Mutating a minibinder against a Conchiformibius periplasmic heavy metal sensor

The target, a periplasmic heavy metal sensor from Conchiformibius: MFQFVKFGAGWVLAACCAAWTAPATAFDIRPNCDIRTLGLSSSQHDKLHQRRQQYKDQLRQIQTQARQSKDTPLRQLLQKSAFDRSQALRIAQERYADDIQMTVAELNFYHDLFQMLDKSQQETWLAKCTRDFSARETTG

The starting binder, a helical protein of 85 residues: LVERFERILERLKKASGHEEEVKENYEEEAGEYLEENPELSPRQKALVLYKALRRIFNLVPDEDDDEQFRIFTEMFSLLEKVIEQ

Predicted starting complex, target first:
Amino acid sequence: MFQFVKFGAGWVLAACCAAWTAPATAFDIRPNCDIRTLGLSSSQHDKLHQRRQQYKDQLRQIQTQARQSKDTPLRQLLQKSAFDRSQALRIAQERYADDIQMTVAELNFYHDLFQMLDKSQQETWLAKCTRDFSARETTG
Amino acid sequence: LVERFERILERLKKASGHEEEVKENYEEEAGEYLEENPELSPRQKALVLYKALRRIFNLVPDEDDDEQFRIFTEMFSLLEKVIEQ
């Protein structure tokens, strides 16, 4: 009993340590996926060009609005005797707000791209253009 | 790393015909930050560049242009090698 428990515990601990290898920080969607290999129809091609233009306009609008002043004072947070998590969250949200909005716009673009594809194209796109970090073996 | 990335980016600017758009997005997403933070590790710099490149890739390429896609592939490959070390 003790020898099996020792062996099992050692194996579990070693597996847990291996799971902490640093994951890639890239998005789940590979951005350099050549959608031309999906065999887009002329109609799909036209829709893609329109959607990319709409996406460009959306990003330009977000970037223009993000140039407005942001005021949450770091000094005020640091001078408090206790850490104010709510204020820290507001500072972080304000600092990353345009990145968040642009990321949502990017995901909307990928969603709309996916929805213009037929079922076979969708399956191919998922296979070529996404990566599953949980299934990736790390060699490091 | 940053210098090599920027040399390849110049090729992209010429190939795309959208030189100003590429320049503005690069400076806003990465260029200014990297200038202000030279002490970042190579991996940290690669992650910053990757975010910028992703934005440029979604804005710029002509879907019918093989040269642009080859250049993007080269740039992403460069960064992924550094990130995955």
């Amino acid at each position: 009993m003790f020898q099996f428990v020792k062996f099992g515990a050692g194996w579990v601990l070693a597996a847990c340590c291996a799971a902490w290898t640093a994951p890639a920080t890239a998005f789940d969607i590979r951005p350099n996926c050549d959608i031309r290999t999906l065999g887009l129809s002329s109609s799909q091609h036209d829709k893609l060009h329109q959607r990319r233009q709409q996406y460009k306009d959306q990003l330009r609008q977000i970037q223009t609005q993000a140039r407005q002043s942001k005021d949450t004072p770091l000094r005020q947070l640091l001078q408090k005797s206790a850490f104010d998590r709510s204020q820290a969250l507001r500072i972080a949200q304000e600092r990353y707000a345009d990145d968040i909005q642009m990321t949502v716009a990017e995901l909307n673009f990928y969603h709309d791209l996916f929805q213009m594809l037929d079922k076979s194209q969708q399956e191919t796109w998922l296979a070529k253009c996404t990566r599953d970090f949980s299934a990736r073996e790390t060699t490091g | 790393l940053v210098e090599r990335f920027e040399r390849i980016l110049e090729r992209l600017k010429k190939a795309s015909g959208h030189e100003e758009e590429v320049k503005e997005n690069y400076e806003e997403e990465a260029g200014e930050y990297l200038e202000e933070n030279p002490e970042l590790s190579p991996r940290q710099k690669a992650l910053v560049l990757y975010k910028a490149l992703r934005r440029i890739f979604n804005l710029v390429p002509d879907e019918d242009d093989d040269e642009q896609f080859r250049i993007f592939t080269e740039m992403f490959s460069l960064l992924e090698k550094v990130i995955e070390q």

The site is largely helical and rich in arginine, including target R36, R52, R67 and R131, with acidic residues at D99 and E106. Every structure here is a model, and every outcome comes from computation, not a binding measurement. Each mutant is compared with the reference, the best design so far, and its mutations carry forward only if it replaces that reference.

1. Take three binder mutations: P to I at position 61, E to Q at 80 and I to Y at 83. Loop residue P61 grazes target R52, E80 forms a salt bridge with target R131, and I83 has no steady partner. Would binding get worse or better? Worse, the prediction says. The mutant cannot be placed reliably, and the blame cannot be divided.

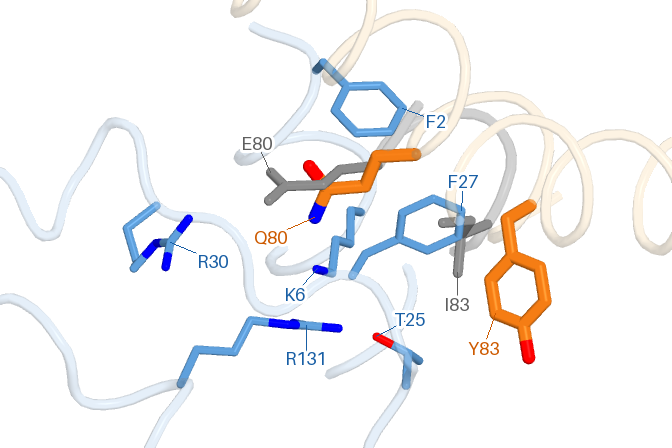
E to Q at 80 and I to Y at 83, with target F27, R30 and R131; old side chains are gray, new ones orange and target residues blue. Dashes in these pictures mark polar contacts in a single prediction; some don't hold up in repeat predictions, and the text doesn't count them.

2. Binder E84, in helix 4, pairs with target R136. What is the predicted effect of E to R at position 84? None. The binder shifts, and the arginine lies against R136 and close to the like charge of R131. The original salt bridge seems dispensable.

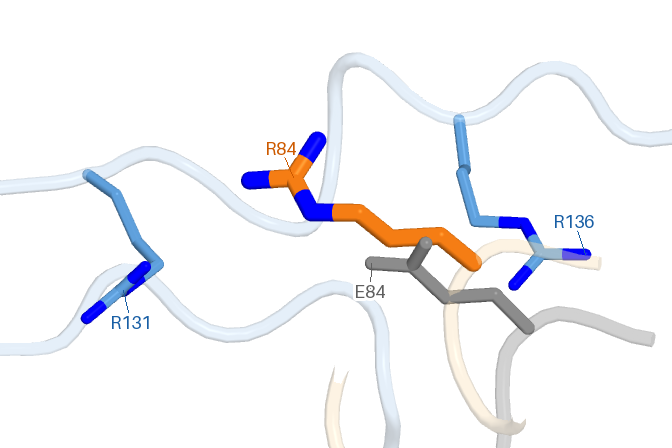
E to R at 84, with target R131 and R136.

3. Binder R54, in helix 3, pairs with target E106, hydrogen-bonds to the I29 backbone and rests on P31. Binder E84 pairs with R136, while E21 has no steady partner. What verdict would you give E to D at position 21, R to Q at 54 and E to N at 84? Unfavourable; predicted binding falls, with no dependable placement. Losing the charge of R54 is a plausible but unisolated cause.

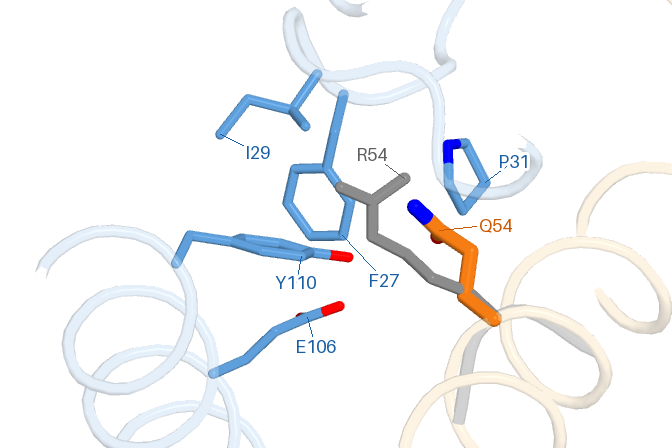
R to Q at 54, overlaid on the reference pose, with target I29, P31 and E106.

4. Binder D64, in the loop before helix 4, hydrogen-bonds to target H45. If we can afford only improvements, does D to S at position 64 qualify? It does not; predicted binding drops sharply. No trustworthy complex emerges. Serine may be too short to reach the histidine, or may support the loop poorly.

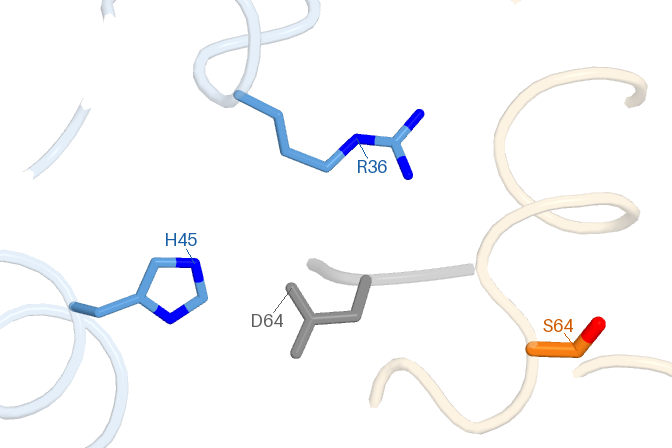
D to S at 64, overlaid on the reference pose, with target R36 and H45.

5. Consider R to F at position 54, N to E at 58 and D to E at 64. Binder R54 holds target I29, P31 and E106, N58 brushes Y55 and E106, and D64 bonds to H45. Stronger, weaker or unchanged? Much weaker in the prediction, with no reliable docking. Removing a positive charge and adding a negative one near E106 may hurt, though position 64 is also suspect.

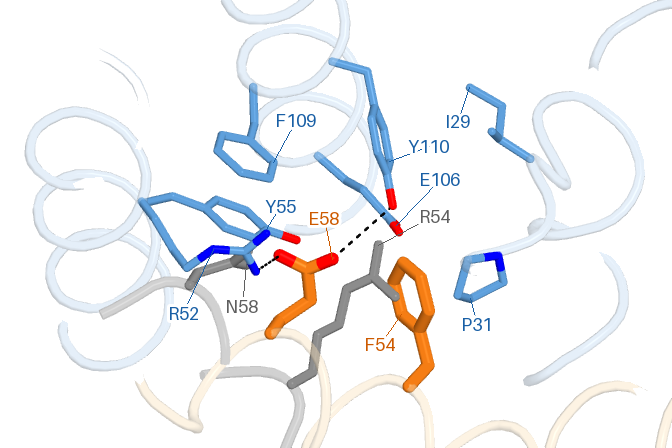
N to E at 58 and R to F at 54, with target P31, Y55 and E106.

6. Binder I83, in helix 4, makes no lasting contact with the target. Keep, cut or shrug at I to H at position 83? Cut; predicted binding worsens, and the placement becomes uncertain. The contacts do not explain this. Perhaps isoleucine supports the binder's own fold.

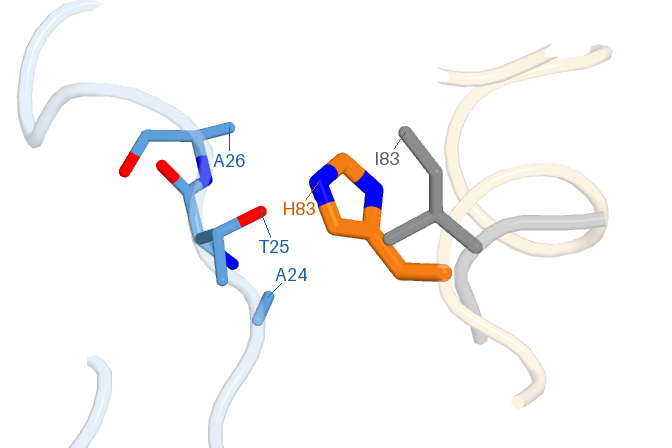
I to H at 83, overlaid on the reference pose, with target A24, T25 and A26.

7. Binder N25 and P61 only skim target Q63 and R52 respectively, and D64 bonds to H45. Would N to Q at position 25, P to I at 61 and D to N at 64 help or harm? They help predicted binding, and this mutant becomes the reference. In an adjusted pose, Q25 hydrogen-bonds to Q63 and N64 keeps the H45 bond. I61 lies against R52 and makes a backbone hydrogen bond to target K56. Replacing proline frees a backbone NH, which may help, but the same mutation was in the first mutant, and none earns the credit alone.

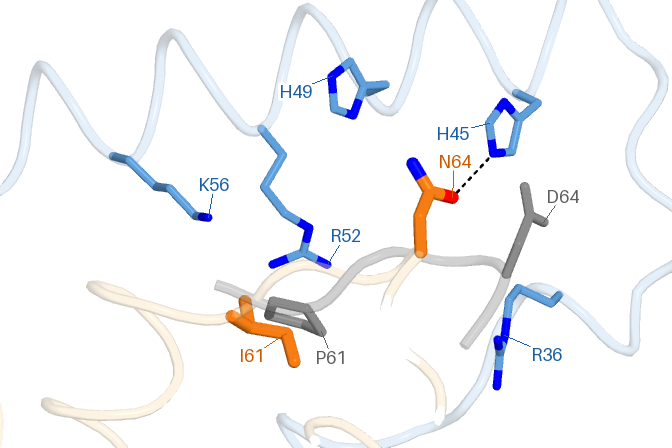
D to N at 64 and P to I at 61, with target H45, R52 and K56.

8. Binder E28 pairs with target R67, Y50 grazes P31, and R54 engages I29, P31 and E106. What follows from E to V at position 28, Y to W at 50 and R to L at 54? Decline, and a steep one in the prediction. The binder finds no convincing position, plausibly because hydrophobic side chains cannot replace its salt bridges.

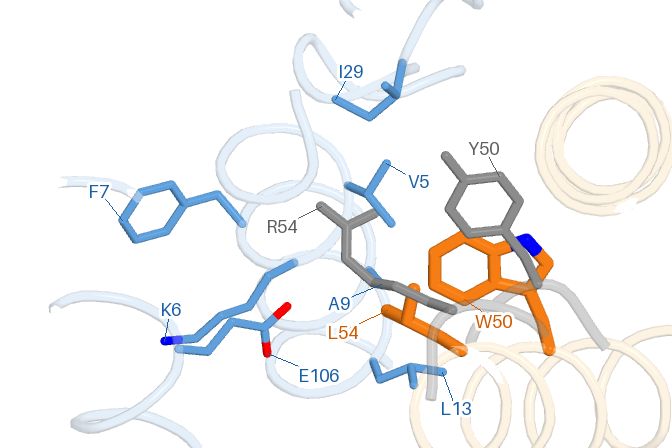
R to L at 54 and Y to W at 50, with target F7, I29 and E106.

9. Binder K51 lightly touches target G8, W11 and D99, V60 skims K56, and T73 hydrogen-bonds to N32. What is your verdict on K to L at position 51, V to Y at 60 and T to L at 73? Strongly unfavourable for predicted binding. Without a credible complex, we cannot separate the lost polar groups from the added bulk.

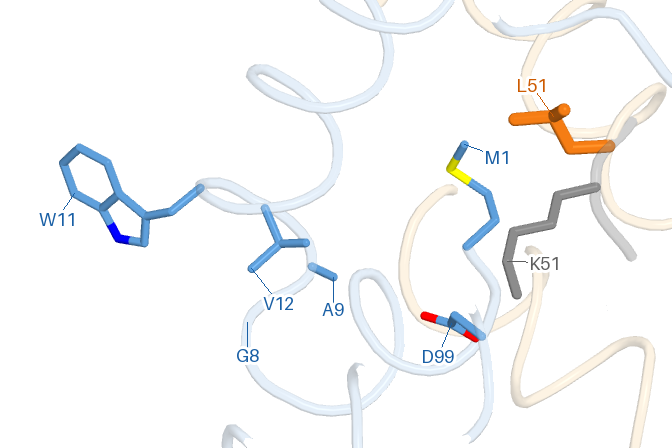
K to L at 51, with target G8, W11 and D99.

10. Binder I61 sits against target R52, with its backbone bonded to K56. Does I to F at position 61 earn a place in our budget? It does; predicted binding rises, giving a new reference. Both contacts persist as the binder resettles. Its E80 gains a salt bridge with target R30, while the hydrogen bonds from N58 to target E106 and from the E63 backbone to target R36 are lost. A flat aromatic ring probably suits the arginine's surface better.

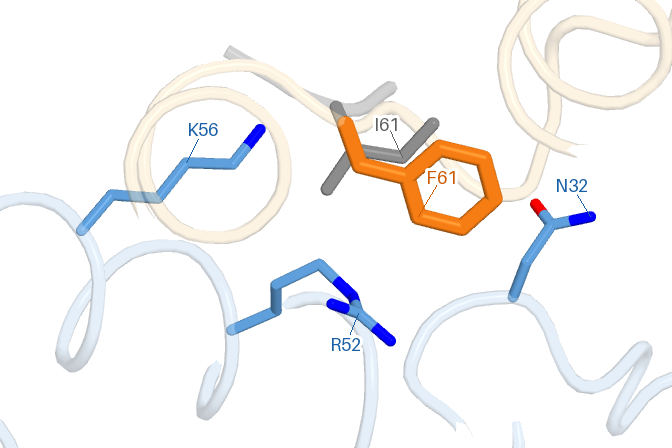
I to F at 61, with target N32, R52 and K56.

11. Binder E24, in helix 2, has no steady partner. Which bin takes E to R at position 24: stronger, weaker or unchanged? Essentially unchanged in the prediction, so the reference stands. The arginine approaches the like charge of target R67, and binder E80 loses its bridge to R30, at little apparent cost.

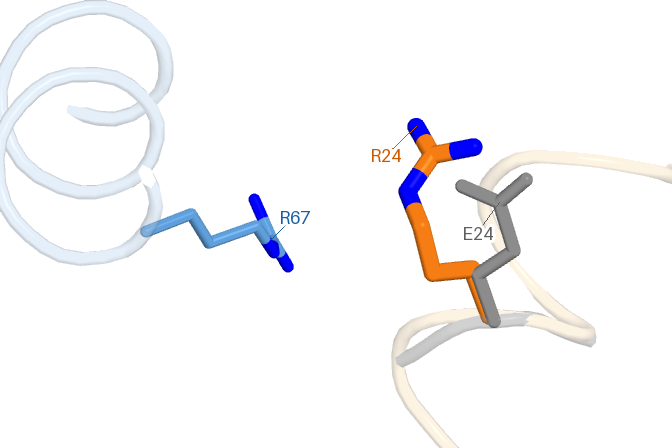
E to R at 24, with target R67.

12. Binder E21 now pairs with target R60, and N64 bonds to H45. Binder L59 meets the target's own L59 and makes a backbone bond to R60. What is your call on E to N at position 21, L to Y at 59 and N to D at 64? Cut; predicted binding worsens. The binder moves, N21 loses its partner, and D64 still bonds to H45. Y59 lies against target Q63 and hydrogen-bonds to it, which may be a poor trade for leucine's hydrophobic fit, though that mutation is not isolated.

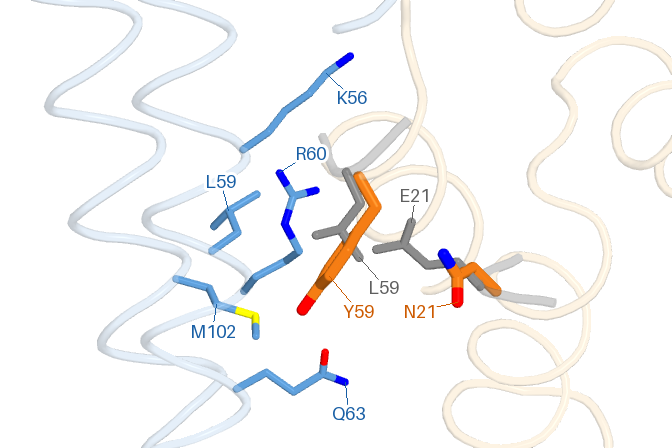
L to Y at 59 and E to N at 21, with target L59, R60 and Q63.

13. Binder E80 forms a salt bridge with target R30. Would E to A at position 80 make binding worse or better? Worse, by prediction. Alanine makes no steady contact and the binder shifts, although its R55 gains a bridge to target D98. An acid seems to suit this basic patch, but the R30 bridge is probably not the whole story, since mutant 11 loses it harmlessly.

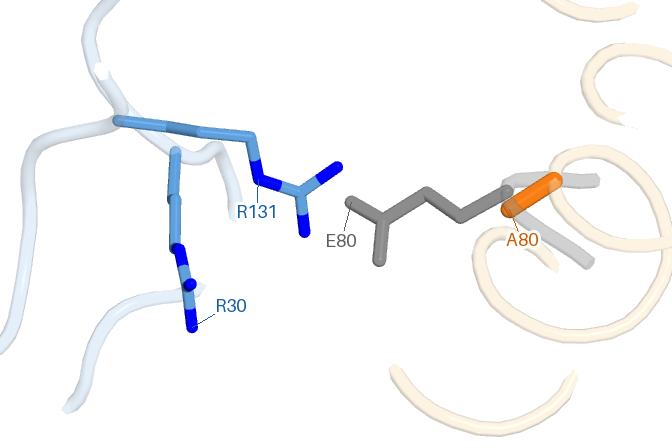
E to A at 80, with target R30 and R131.

14. Binder E21 pairs with target R60. What does E to I at position 21 do to predicted binding? Nothing, or close to it, and the reference stays. Isoleucine only brushes R60, so this bridge appears to matter little. That points suspicion toward the other mutations in mutant 12.

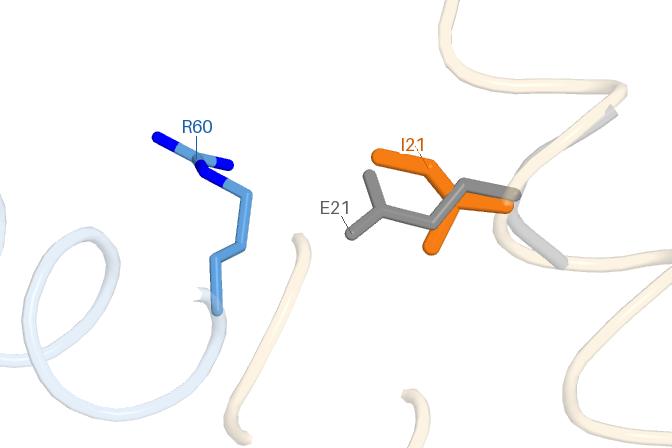
E to I at 21, with target R60.

15. Binder R54 now pairs with both target D28 and E106, bonds to the I29 backbone and rests on P31. What verdict does R to V at position 54 deserve? Very unfavourable; predicted binding plunges, leaving no reliable placement. Here the position is isolated. Valine has neither the reach nor the charge to serve those acids, and the need for a long cation would also fit the glutamine, phenylalanine and leucine mutants.

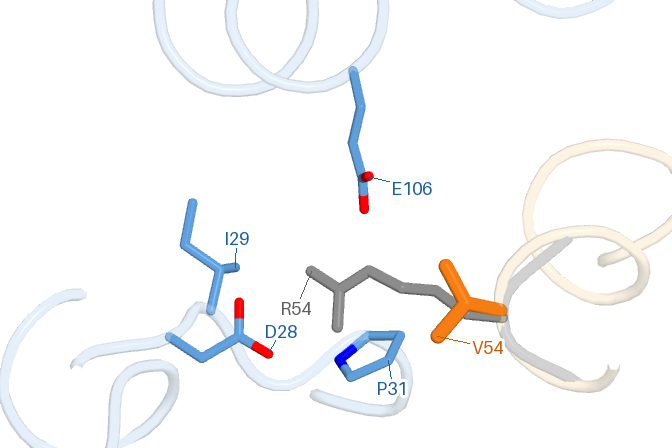
R to V at 54, overlaid on the reference pose, with target D28, I29, P31 and E106.

16. Binder Q25 hydrogen-bonds to target Q63, while E24 and K81 lack steady partners. Would you pay for E to R at position 24, Q to N at 25 and K to E at 81? It is worth paying; predicted binding rises, and this becomes the reference. R24 lies against target R67 despite their like charges, N25 keeps the Q63 bond, and E81 has no steady contact. Binder N58 regains its bond to E106, L59 meets Q63 and E63 meets L48, while F57 leaves P31. Since R24 alone made little difference, the gain presumably needs one or both of the other mutations.

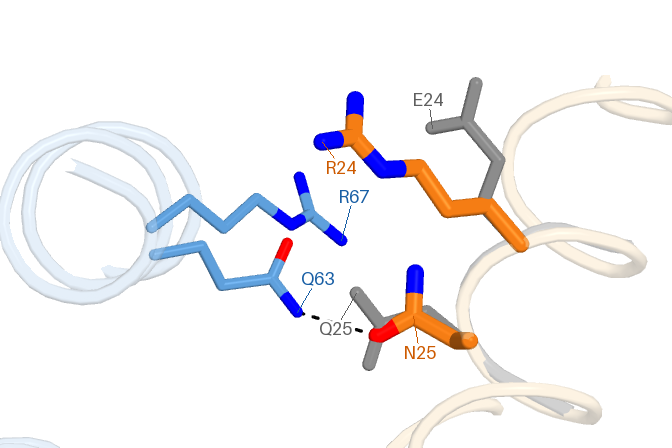
Q to N at 25 and E to R at 24, with the old binder overlaid on the new pose, beside target Q63 and R67.

That mutant is the best overall, with a confidently modelled interface and far better predicted binding than the start. Its net mutations are E to R at 24, P to F at 61, D to N at 64 and K to E at 81.

Its sequence: LVERFERILERLKKASGHEEEVKRNYEEEAGEYLEENPELSPRQKALVLYKALRRIFNLVFDENDDEQFRIFTEMFSLLEEVIEQ

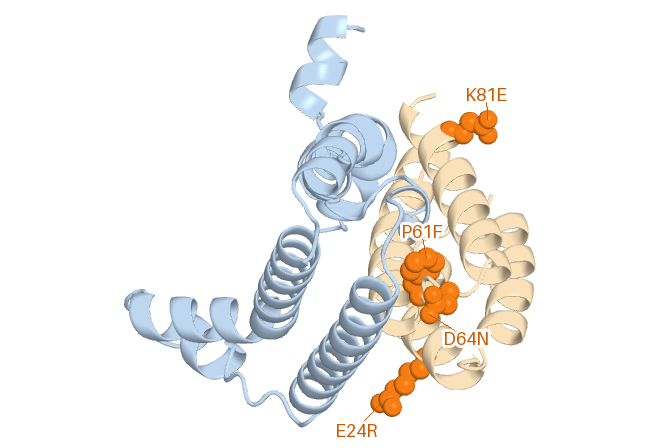
The final complex, with the target pale blue, the binder pale orange and side chains that differ from the start as orange spheres.

So what does this target want? The predictions favor arginine at binder position 54, reaching target D28 and E106, and phenylalanine at 61, against R52 with its backbone bonded to K56. They favor glutamate at 80, facing R30 and R131, and asparagine or aspartate at 64, although the H45 bond is not evident in the final model.

Other contacts are retained without having been tested singly. Binder E28, E63 and D66 pair with target R67, R52 and R36, K51 and R55 pair with D99, and L59, F57, F69 and F76 supply hydrophobic surface.

Binder positions 21, 24 and 84 each tolerate a very different side chain. The predictions argue against uncharged replacements at 54, serine at 64, alanine at 80 and histidine at 83, even though that last position makes no steady contact with the target.